Target, a helix-turn-helix DNA binding protein from unclassified Caudoviricetes: MSRIPEEHMAEVHIIRQDYARALNGAEAFPLNHLAQVALEEVRARRERAIRMIHEEDGMSVRHLAAMFRCNKQVIRAALEGGES

Starting antibody Fv: VH: EVKLVESGGDLVKPGGSLKLSCAASGFTDGGGQKSWVRQTPDKRLEWVATINKKGTNIYYPDSVKGRFTISRDNAKNTLYLQIDSLKSEDTAIYFCARRESGRPGAYWGQGTSVTVSS VL: DIVMTQSPATLSVTPGDRVSLSCRASQTGKGEVHWYQQKSHESPRLLIKFASTLASGIPSRFSGSGSGSDFTLSINSVEPEDVGVYYCQNKDDHLTTFGGGTKLEIK

Predicted starting complex, target first:
């Protein structure tokens, strides 16, 4: 099976777009505190979404990395960080 | 803390049917992917069914497909396994298991015993 | 699809020994590898997740290593309470396979 859960894709697309925008803002204005806060908030939203999809649908690290377009280490860090 | 408690195991004849249940006790289990895993008398573990939180994705190995039906009732916080056309090789202890997560509580229940014998 | 082969089938040790349990996957890079302990008359308990991460509440004498197709569970100083059967698991989305288990016993 190669299907990505459709019920999550709207949220995932929004997170990917917000991440790209927040990253661009933080890189363009590296001393801007609000830009850095915005990037950290999107990172936190992404981590929570990763944990939710893994728990609810059993999506593997490999497929979560493809889904969010990030490396597997980002996914593993999110899943390990949620246990505390 | 959530604990998982299986029930419904019995001694049955080949060709019969049985419905197993897995209920959370204590706090309500908010769900997530859940599975049935059986342990045969030789101590081997075999996955036999998986269902996601919403019940929209259901999976079985080929060895049980067509005879086993997993379902869940999230309002009752209960997981089910219907086993039809029972065979001697279905003799096992059946565990329900939830996906590992940050939630406290047991990942596996204590198991319920199914024996298929003529 | 993925076969998980565990060795040895039985390991007899003296308390304090350092031991290693082997698990080999038939394919490289598929899924997540986890380790479980099952003591007599108990259900399996998660020990190691994602090949190397110690599960909550598990003593630090346990460790996991490996990548690709070869995975190892190590106990650096075996205690009498560690008697039981140890299983590796490969999980790739819904697909789950277990190794045949390694029984750890005290001489």
């Amino acid at each position: 099976m190669s299907r990505i859960p459709e019920e999550h894709m709207a949220e995932v697309h929004i997170i990917r777009q917000d991440y790209a925008r927040a990253l661009n803002g933080a890189e363009a204005f590296p001393l801007n505190h609000l830009a850095q806060v915005a990037l950290e908030e999107v990172r936190a939203r992404r981590e929570r979404a990763i944990r939710m999809i893994h728990e609810e649908d059993g999506m593997s690290v490999r497929h979560l990395a493809a889904m969010f377009r990030c490396n597997k280490q980002v996914i593993r860090a999110a899943l390990e960080g949620g246990e505390s | 803390e959530v604990k998982l408690v299986e029930s419904g195991g019995d001694l049955v004849k080949p060709g019969g049917s049985l419905k197993l249940s897995c209920a959370a006790s204590g706090f309500t289990d908010g769900g997530g992917q859940k599975s049935w895993v059986r342990q045969t008398p030789d101590k081997r573990l075999e996955w036999v069914a998986t269902i996601n939180k919403k019940g929209t994705n259901i999976y079985y190995p080929d060895s049980v497909k067509g005879r086993f039906t997993i379902s869940r009732d999230n309002a009752k916080n209960t997981l089910y396994l219907q086993i039809d056309s029972l065979k001697s090789e279905d003799t096992a202890i059946y565990f329900c298991a939830r996906r590992e997560s940050g939630r406290p509580g047991a990942y596996w229940g204590q198991g319920t015993s199914v024996t298929v014998s003529s | 699809d993925i076969v998980m082969t565990q060795s040895p089938a039985t390991l007899s040790v003296t308390p304090g020994d350092r031991v290693s349990l082997s698990c080999r996957a038939s394919q490289t890079g598929k899924g997540e590898v986890h380790w479980y302990q099952q003591k007599s008359h108990e259900s399996p308990r998660l020990l190691i997740k994602f090949a190397s991460t110690l599960a909550s509440g598990i003593p630090s004498r346990f460790s996991g290593s490996g990548s690709g197709s070869d995975f190892t569970l190590s106990i650096n100083s075996v205690e009498p309470e560690d008697v039981g059967v140890y299983y590796c698991q490969n999980k790739d989305d819904h697909l789950t396979t277990f190794g045949g288990g390694t029984k750890l016993e005290i001489k």

The site centered on the target's residues H54 to H63, where an acidic helix end, E55, E56 and D57, turned through a short loop into another helix. The target's N-terminal segment and the helix bearing L79 and E80 flanked it. At the start, the antibody's heavy chain (HC) faced the acidic stretch, while its light chain (LC) covered S60 to H63 and reached E80.

I will mark antibody residues HC or LC and leave target residues unprefixed, numbering each chain sequentially rather than by an antibody scheme. All structures and outcomes came from a model's prediction of each interface, not from measurement.

## Variant 1: HC position 33

We begin in CDR-H1, where Q to A at HC position 33 ranked worse than the starting design. HC Q33 had made a backbone-to-backbone hydrogen bond with E55, bonded to the backbone of D57 and rested against G58. Alanine has no amide to offer that turn, a plausible cause, although the variant's pose was too uncertain to inspect.

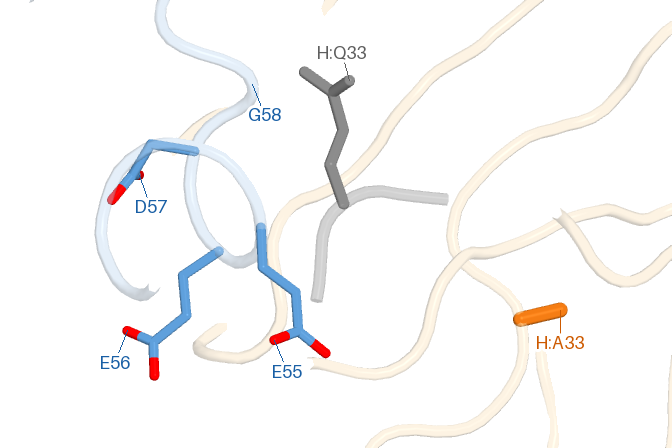
HC Q to A at position 33, laid onto the earlier pose near E55 to G58, with the old side chain gray, the new one orange and target residues blue. Dashes in these pictures mark polar contacts in a single prediction; only those that persist from model to model count as bonds in the text.

## Variant 2: HC position 33

With Q to N at the same position, the modelled interface deteriorated sharply. Asparagine keeps the amide but is one carbon shorter, and again no reliable pose emerged. Taken with alanine, this suggested that glutamine's reach toward the D57 backbone mattered, and an amide alone was not enough.

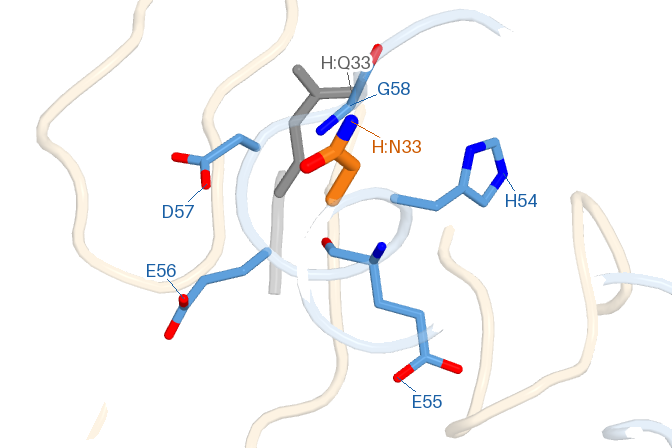
HC Q to N at position 33, beside H54 to G58.

## Variant 3: HC position 32

Next door, G to T at HC position 32 ranked better and became the best design so far. Glycine had only grazed E55 and E56, whereas threonine packed against E55. Elsewhere, HC K54 gained contact with P5, and HC N57 with R3, including a hydrogen bond to its backbone. Threonine may have filled a gap while steadying the loop, since it allows fewer backbone conformations than glycine.

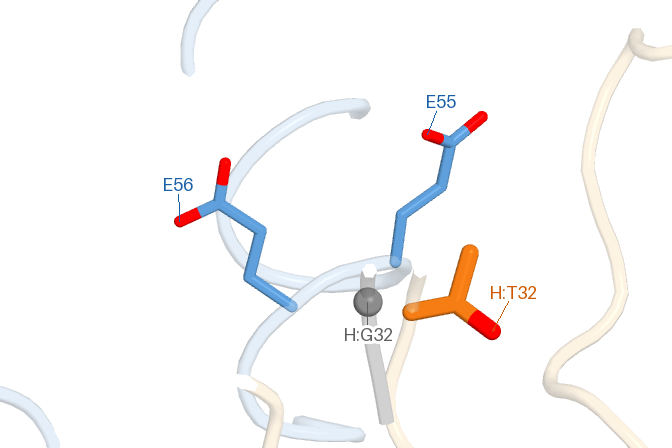
HC G to T at position 32, with E55 and E56.

## Variant 4: HC position 103

In CDR-H3, R to G at HC position 103 ranked far worse than the best design so far. The arginine had formed a salt bridge with E55, and without it the model found no dependable pose. Glycine probably both removed a partner for the acidic patch and loosened the loop.

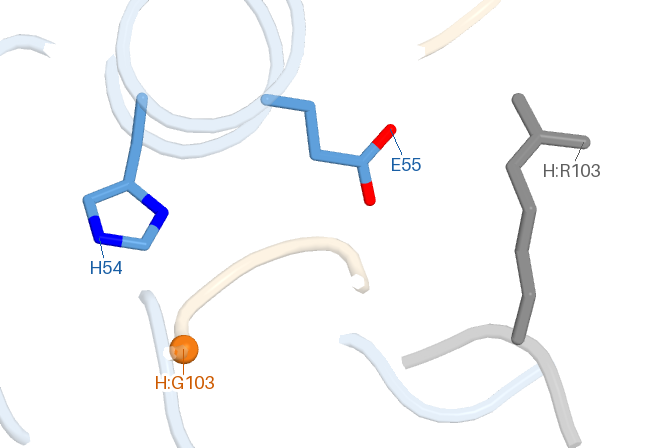
HC R to G at position 103, laid onto the earlier pose near H54 and E55.

## Variant 5: HC position 100

Changing E to R at HC position 100 made the modelled interface much worse. HC E100 had hydrogen-bonded through its backbone to H54, while arginine merely brushed E55. HC S101 gained a bond to E55, but HC R99 lost its bond to the G58 backbone, and other contacts with P5 and H63 disappeared. Despite the acidic target surface, the added positive charge found no salt bridge and seemed to disturb its neighbors.

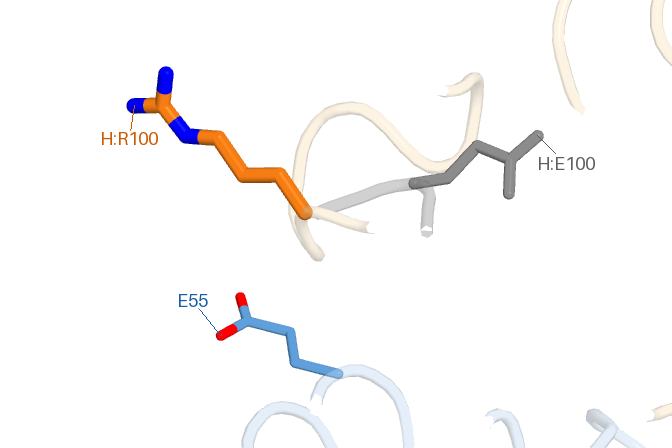
HC E to R at position 100 near E55, with the old binder laid onto the new pose.

## Variant 6: HC position 100 and LC position 91

Pairing E to R at HC position 100 with K to R at LC position 91 also ranked far worse. Beforehand, HC E100 had bonded to H54 and LC K91 had scarcely met S60; afterward, the pose could not be trusted. The HC mutation had done comparable harm alone, so this said little about the LC mutation.

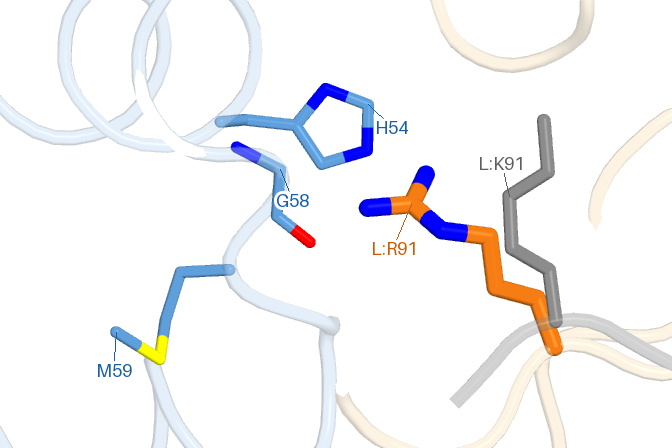
LC K to R at position 91, laid onto the earlier pose near H54, G58 and M59.

## Variant 7: LC position 56

The modelled interface deteriorated with S to T at LC position 56, in CDR-L2. Serine had no consistent target contact, and threonine added a hydrogen bond to E83. However, HC Q33 lost its packing against D57, HC K54 left P5, and HC N57 lost its bond to R3. A new bond at the rim apparently did not repay those losses.

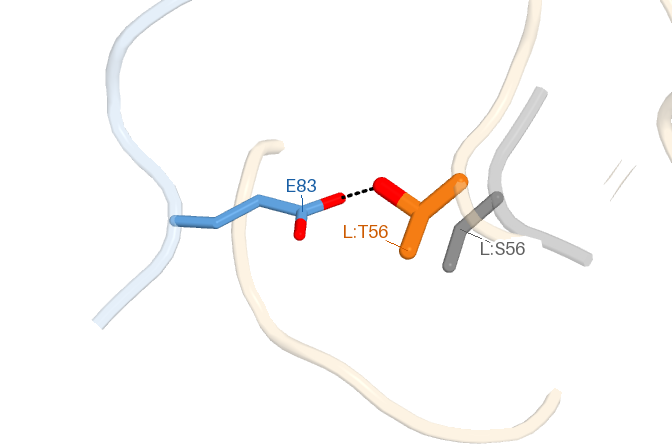
LC S to T at position 56, with E83.

## Variant 8: HC position 53

Another conservative mutation, K to R at HC position 53 in CDR-H2, ranked worse. Arginine kept lysine's backbone hydrogen bond, packing and salt bridge with E56. The visible loss was next door, between HC K54 and P5. The bulkier group may have nudged the loop, but the contacts offered no firm explanation.

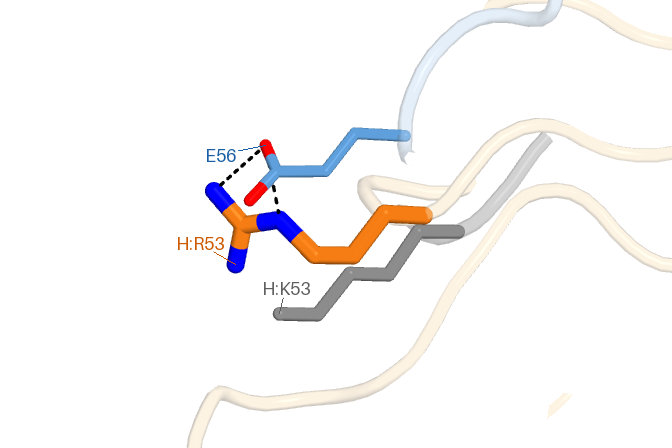
HC K to R at position 53, with E56.

## Variant 9: LC positions 30 and 32

In CDR-L1, K to E at LC position 30 together with E to D at LC position 32 improved the modelled interface, and both were carried forward. LC K30 had put a positive charge close to R62; glutamate removed that pairing and bonded to R62 through its backbone. The shorter LC D32 gave up a hydrogen bond to H54, kept the packing and bond with V61, and added packing against S60. HC contacts with P5 and R3 were lost. Relief of repulsion was a plausible reason for the gain, but neither mutation was tested alone.

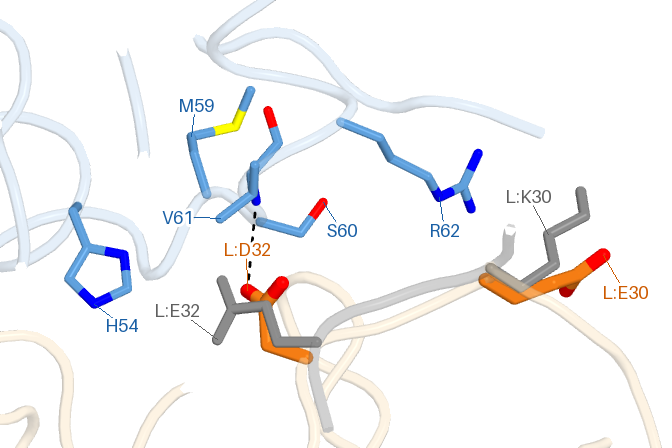
LC K to E at position 30 and E to D at position 32, with H54 and M59 to R62.

## Variant 10: HC position 100 and LC position 50

E to Q at HC position 100, combined with F to M at LC position 50, ranked worse than this new best. HC E100 now lay only loosely against E55 and E83, and glutamine made no lasting contact. LC F50 had packed against H54, V61 and L79, whereas methionine met R76 and E80 instead. Taking an aromatic ring off that largely hydrophobic patch may have been costly, though either mutation could have been responsible.

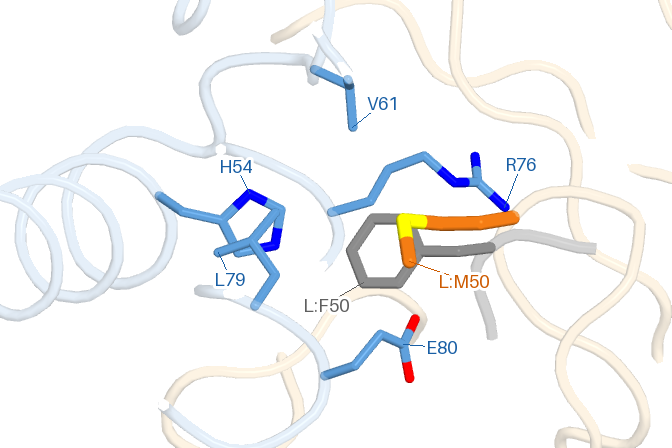
LC F to M at position 50, with H54, V61, R76, L79 and E80.

## Variant 11: HC positions 32 and 56

The ranking fell with T to R at HC position 32 plus T to H at HC position 56. Arginine kept the packing against E55 and added a salt bridge, while histidine, like the threonine before it, only skimmed E7. The contacts did not explain the decline, but an extra salt bridge evidently did not guarantee a better prediction.

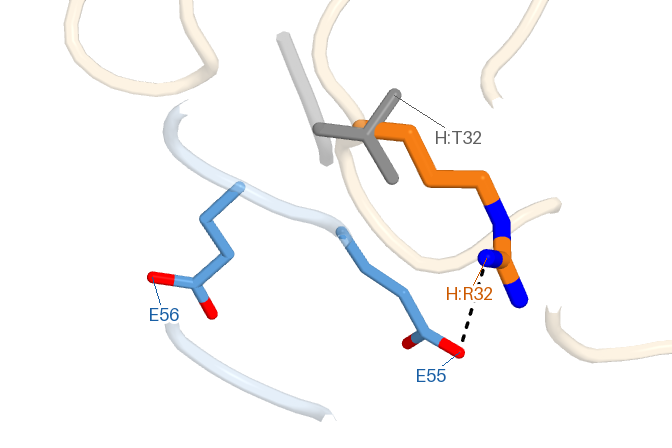
HC T to R at position 32, with E55 and E56.

## Variant 12: HC position 99 and LC position 32

With R to I at HC position 99 and D to N at LC position 32, the modelled interface deteriorated greatly. HC R99 had lain against H54, E55 and G58 and bonded to the G58 backbone; isoleucine, short and nonpolar, held none of this. LC N32 lost the aspartate's hold on S60 and V61. The pose shifted, creating salt bridges from LC E30 to K72 and LC D93 to R62, but breaking the bond from HC Q33 to D57. Losing central anchors probably outweighed the new charge pairs, though the two mutations could not be separated.

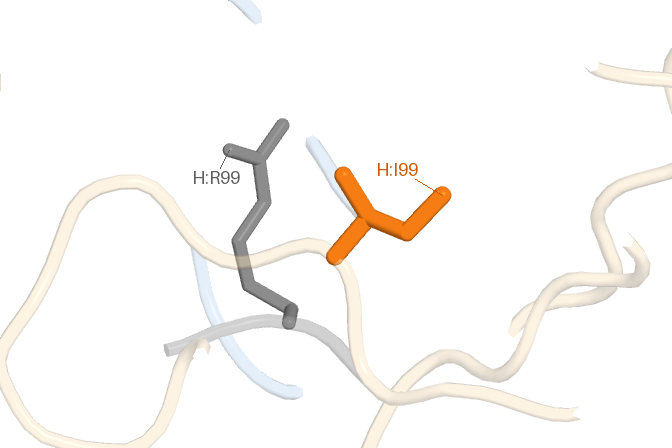
HC R to I at position 99, with the old binder laid onto the new pose and no target residue close enough to draw.

## Variant 13: HC position 52

N to D at HC position 52 ranked worse. Asparagine had packed against D57 and hydrogen-bonded to it. Aspartate has nearly the same shape but lacks the donor group and placed a negative charge beside D57, so repulsion likely replaced the bond.

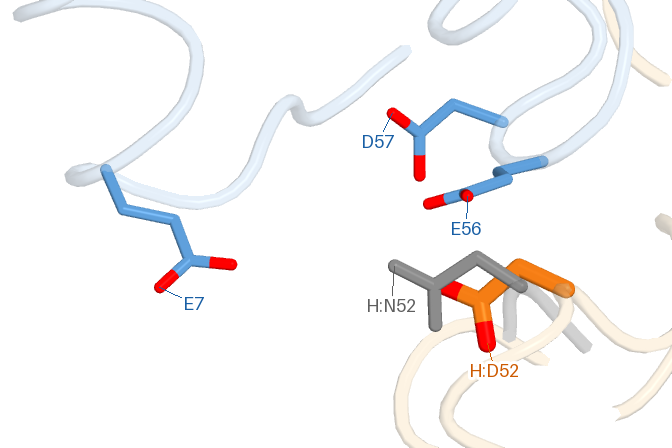
HC N to D at position 52, with E7, E56 and D57.

## Variant 14: LC position 30

Shortening E to D at LC position 30 left the ranking essentially unchanged, and glutamate stayed. The backbone hydrogen bond to R62 survived, although LC D92 lost a bond to S60. Both acids avoid a like charge beside R62, which may have mattered more than length.

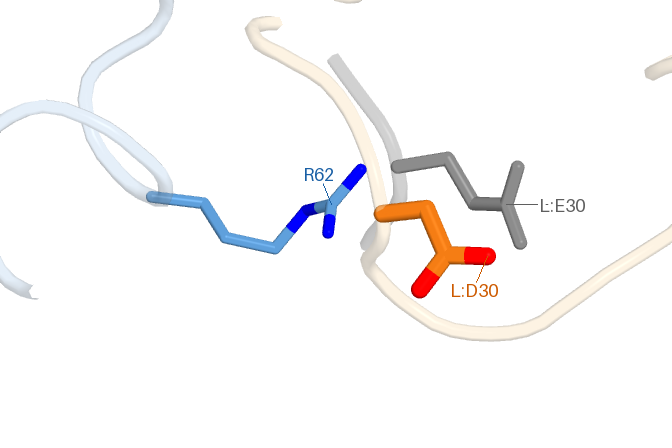
LC E to D at position 30, with R62.

## Variant 15: HC position 100

The modelled interface worsened with E to K at HC position 100. Like glutamate, lysine hardly met E55. HC S101 traded packing for a hydrogen bond there and LC F50 gained a bond to R76, but HC R99 lost both its bond and its packing with G58. As with arginine, the cost seemed indirect, suggesting that HC E100 helped position its loop.

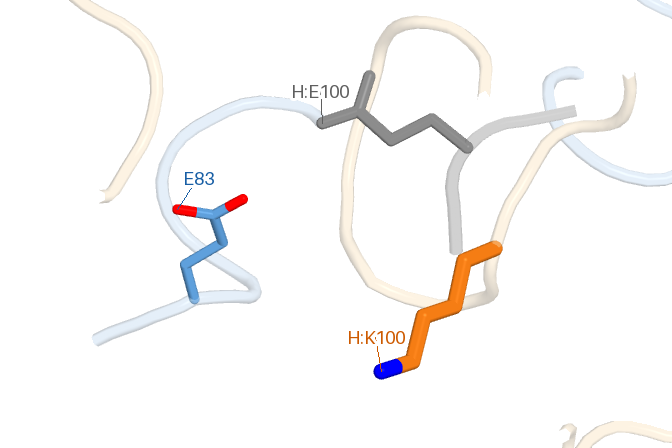
HC E to K at position 100, with E83.

## Variant 16: HC position 59

Y to F at HC position 59 ranked about the same and was not kept. Both rings made only glancing contact with R3, so the tyrosine hydroxyl appeared to contribute little.

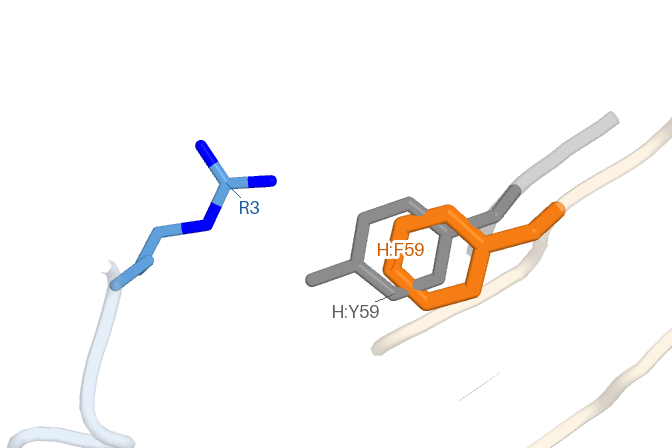
HC Y to F at position 59, with R3.

## Variant 17: LC position 93

In CDR-L3, D to G at LC position 93 ranked worse. Aspartate had hydrogen-bonded to the backbone and side chain of S60 and to H63, against which it also packed. Glycine kept only faint contacts. LC D92 picked up a bond to H63, apparently too little to replace a carboxylate suited to this cluster of donors.

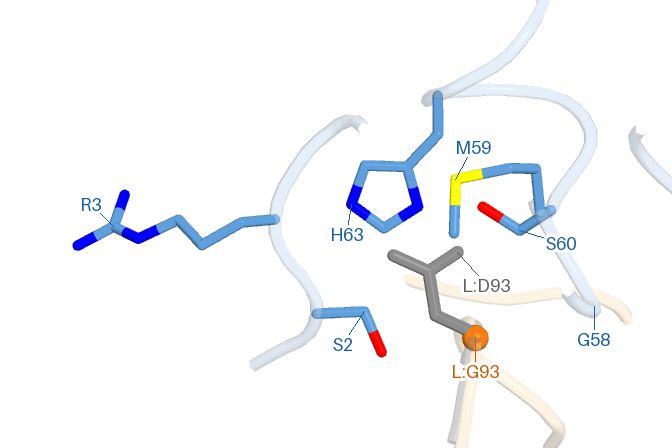
LC D to G at position 93, with S2, R3, G58 to S60 and H63.

## Variant 18: LC position 91

On its own, K to R at LC position 91 improved the modelled interface and was kept. Arginine, like lysine, scarcely reached S60. Yet HC K54 regained P5, HC N57 bonded again to the R3 backbone, and LC D93 gained a bond to the S2 backbone, suggesting an indirect effect on how the loops sat. The mutation's earlier poor showing had come alongside arginine at HC position 100, and before the CDR-L1 changes.

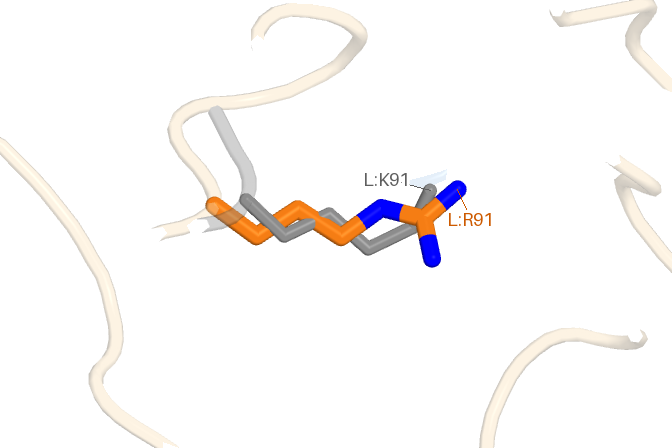
LC K to R at position 91, with no target residue close enough to draw.

## The design and its target

Variant 18 was the best design overall: VH: EVKLVESGGDLVKPGGSLKLSCAASGFTDGGTQKSWVRQTPDKRLEWVATINKKGTNIYYPDSVKGRFTISRDNAKNTLYLQIDSLKSEDTAIYFCARRESGRPGAYWGQGTSVTVSS VL: DIVMTQSPATLSVTPGDRVSLSCRASQTGEGDVHWYQQKSHESPRLLIKFASTLASGIPSRFSGSGSGSDFTLSINSVEPEDVGVYYCQNRDDHLTTFGGGTKLEIK

It carried G to T at HC position 32, and K to E, E to D and K to R at LC positions 30, 32 and 91. It ranked far better than the start, with a confidently predicted interface in which LC E30 now formed a salt bridge with R62.

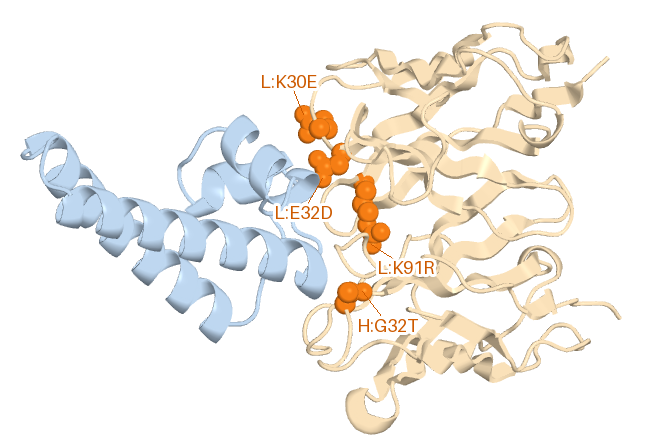
The whole final complex, with the target pale blue, the binder pale orange and side chains differing from the start as orange spheres.

So what did this target want? Along H54 to G58, the predictions favored well-placed donors and positive charges: glutamine's full reach at HC 33, a neutral amide at HC 52, lysine at HC 53, and arginine at HC 103 and probably HC 99. Compact threonine suited HC 32, and glutamate outperformed both basic replacements at HC 100.

Along S60 to H63, the predictions favored acids: aspartate at LC 93 and, on joint evidence, either acid at LC 30 with aspartate at LC 32. The best design also kept an aromatic LC F50 against V61 and L79, and arginine at LC 91 accompanied closer contact with the target's N-terminal segment. The predictions argued against like charges beside D57 or R62, against trimming the side chains that anchored the central turn, and against gaining a peripheral bond at the expense of established contacts.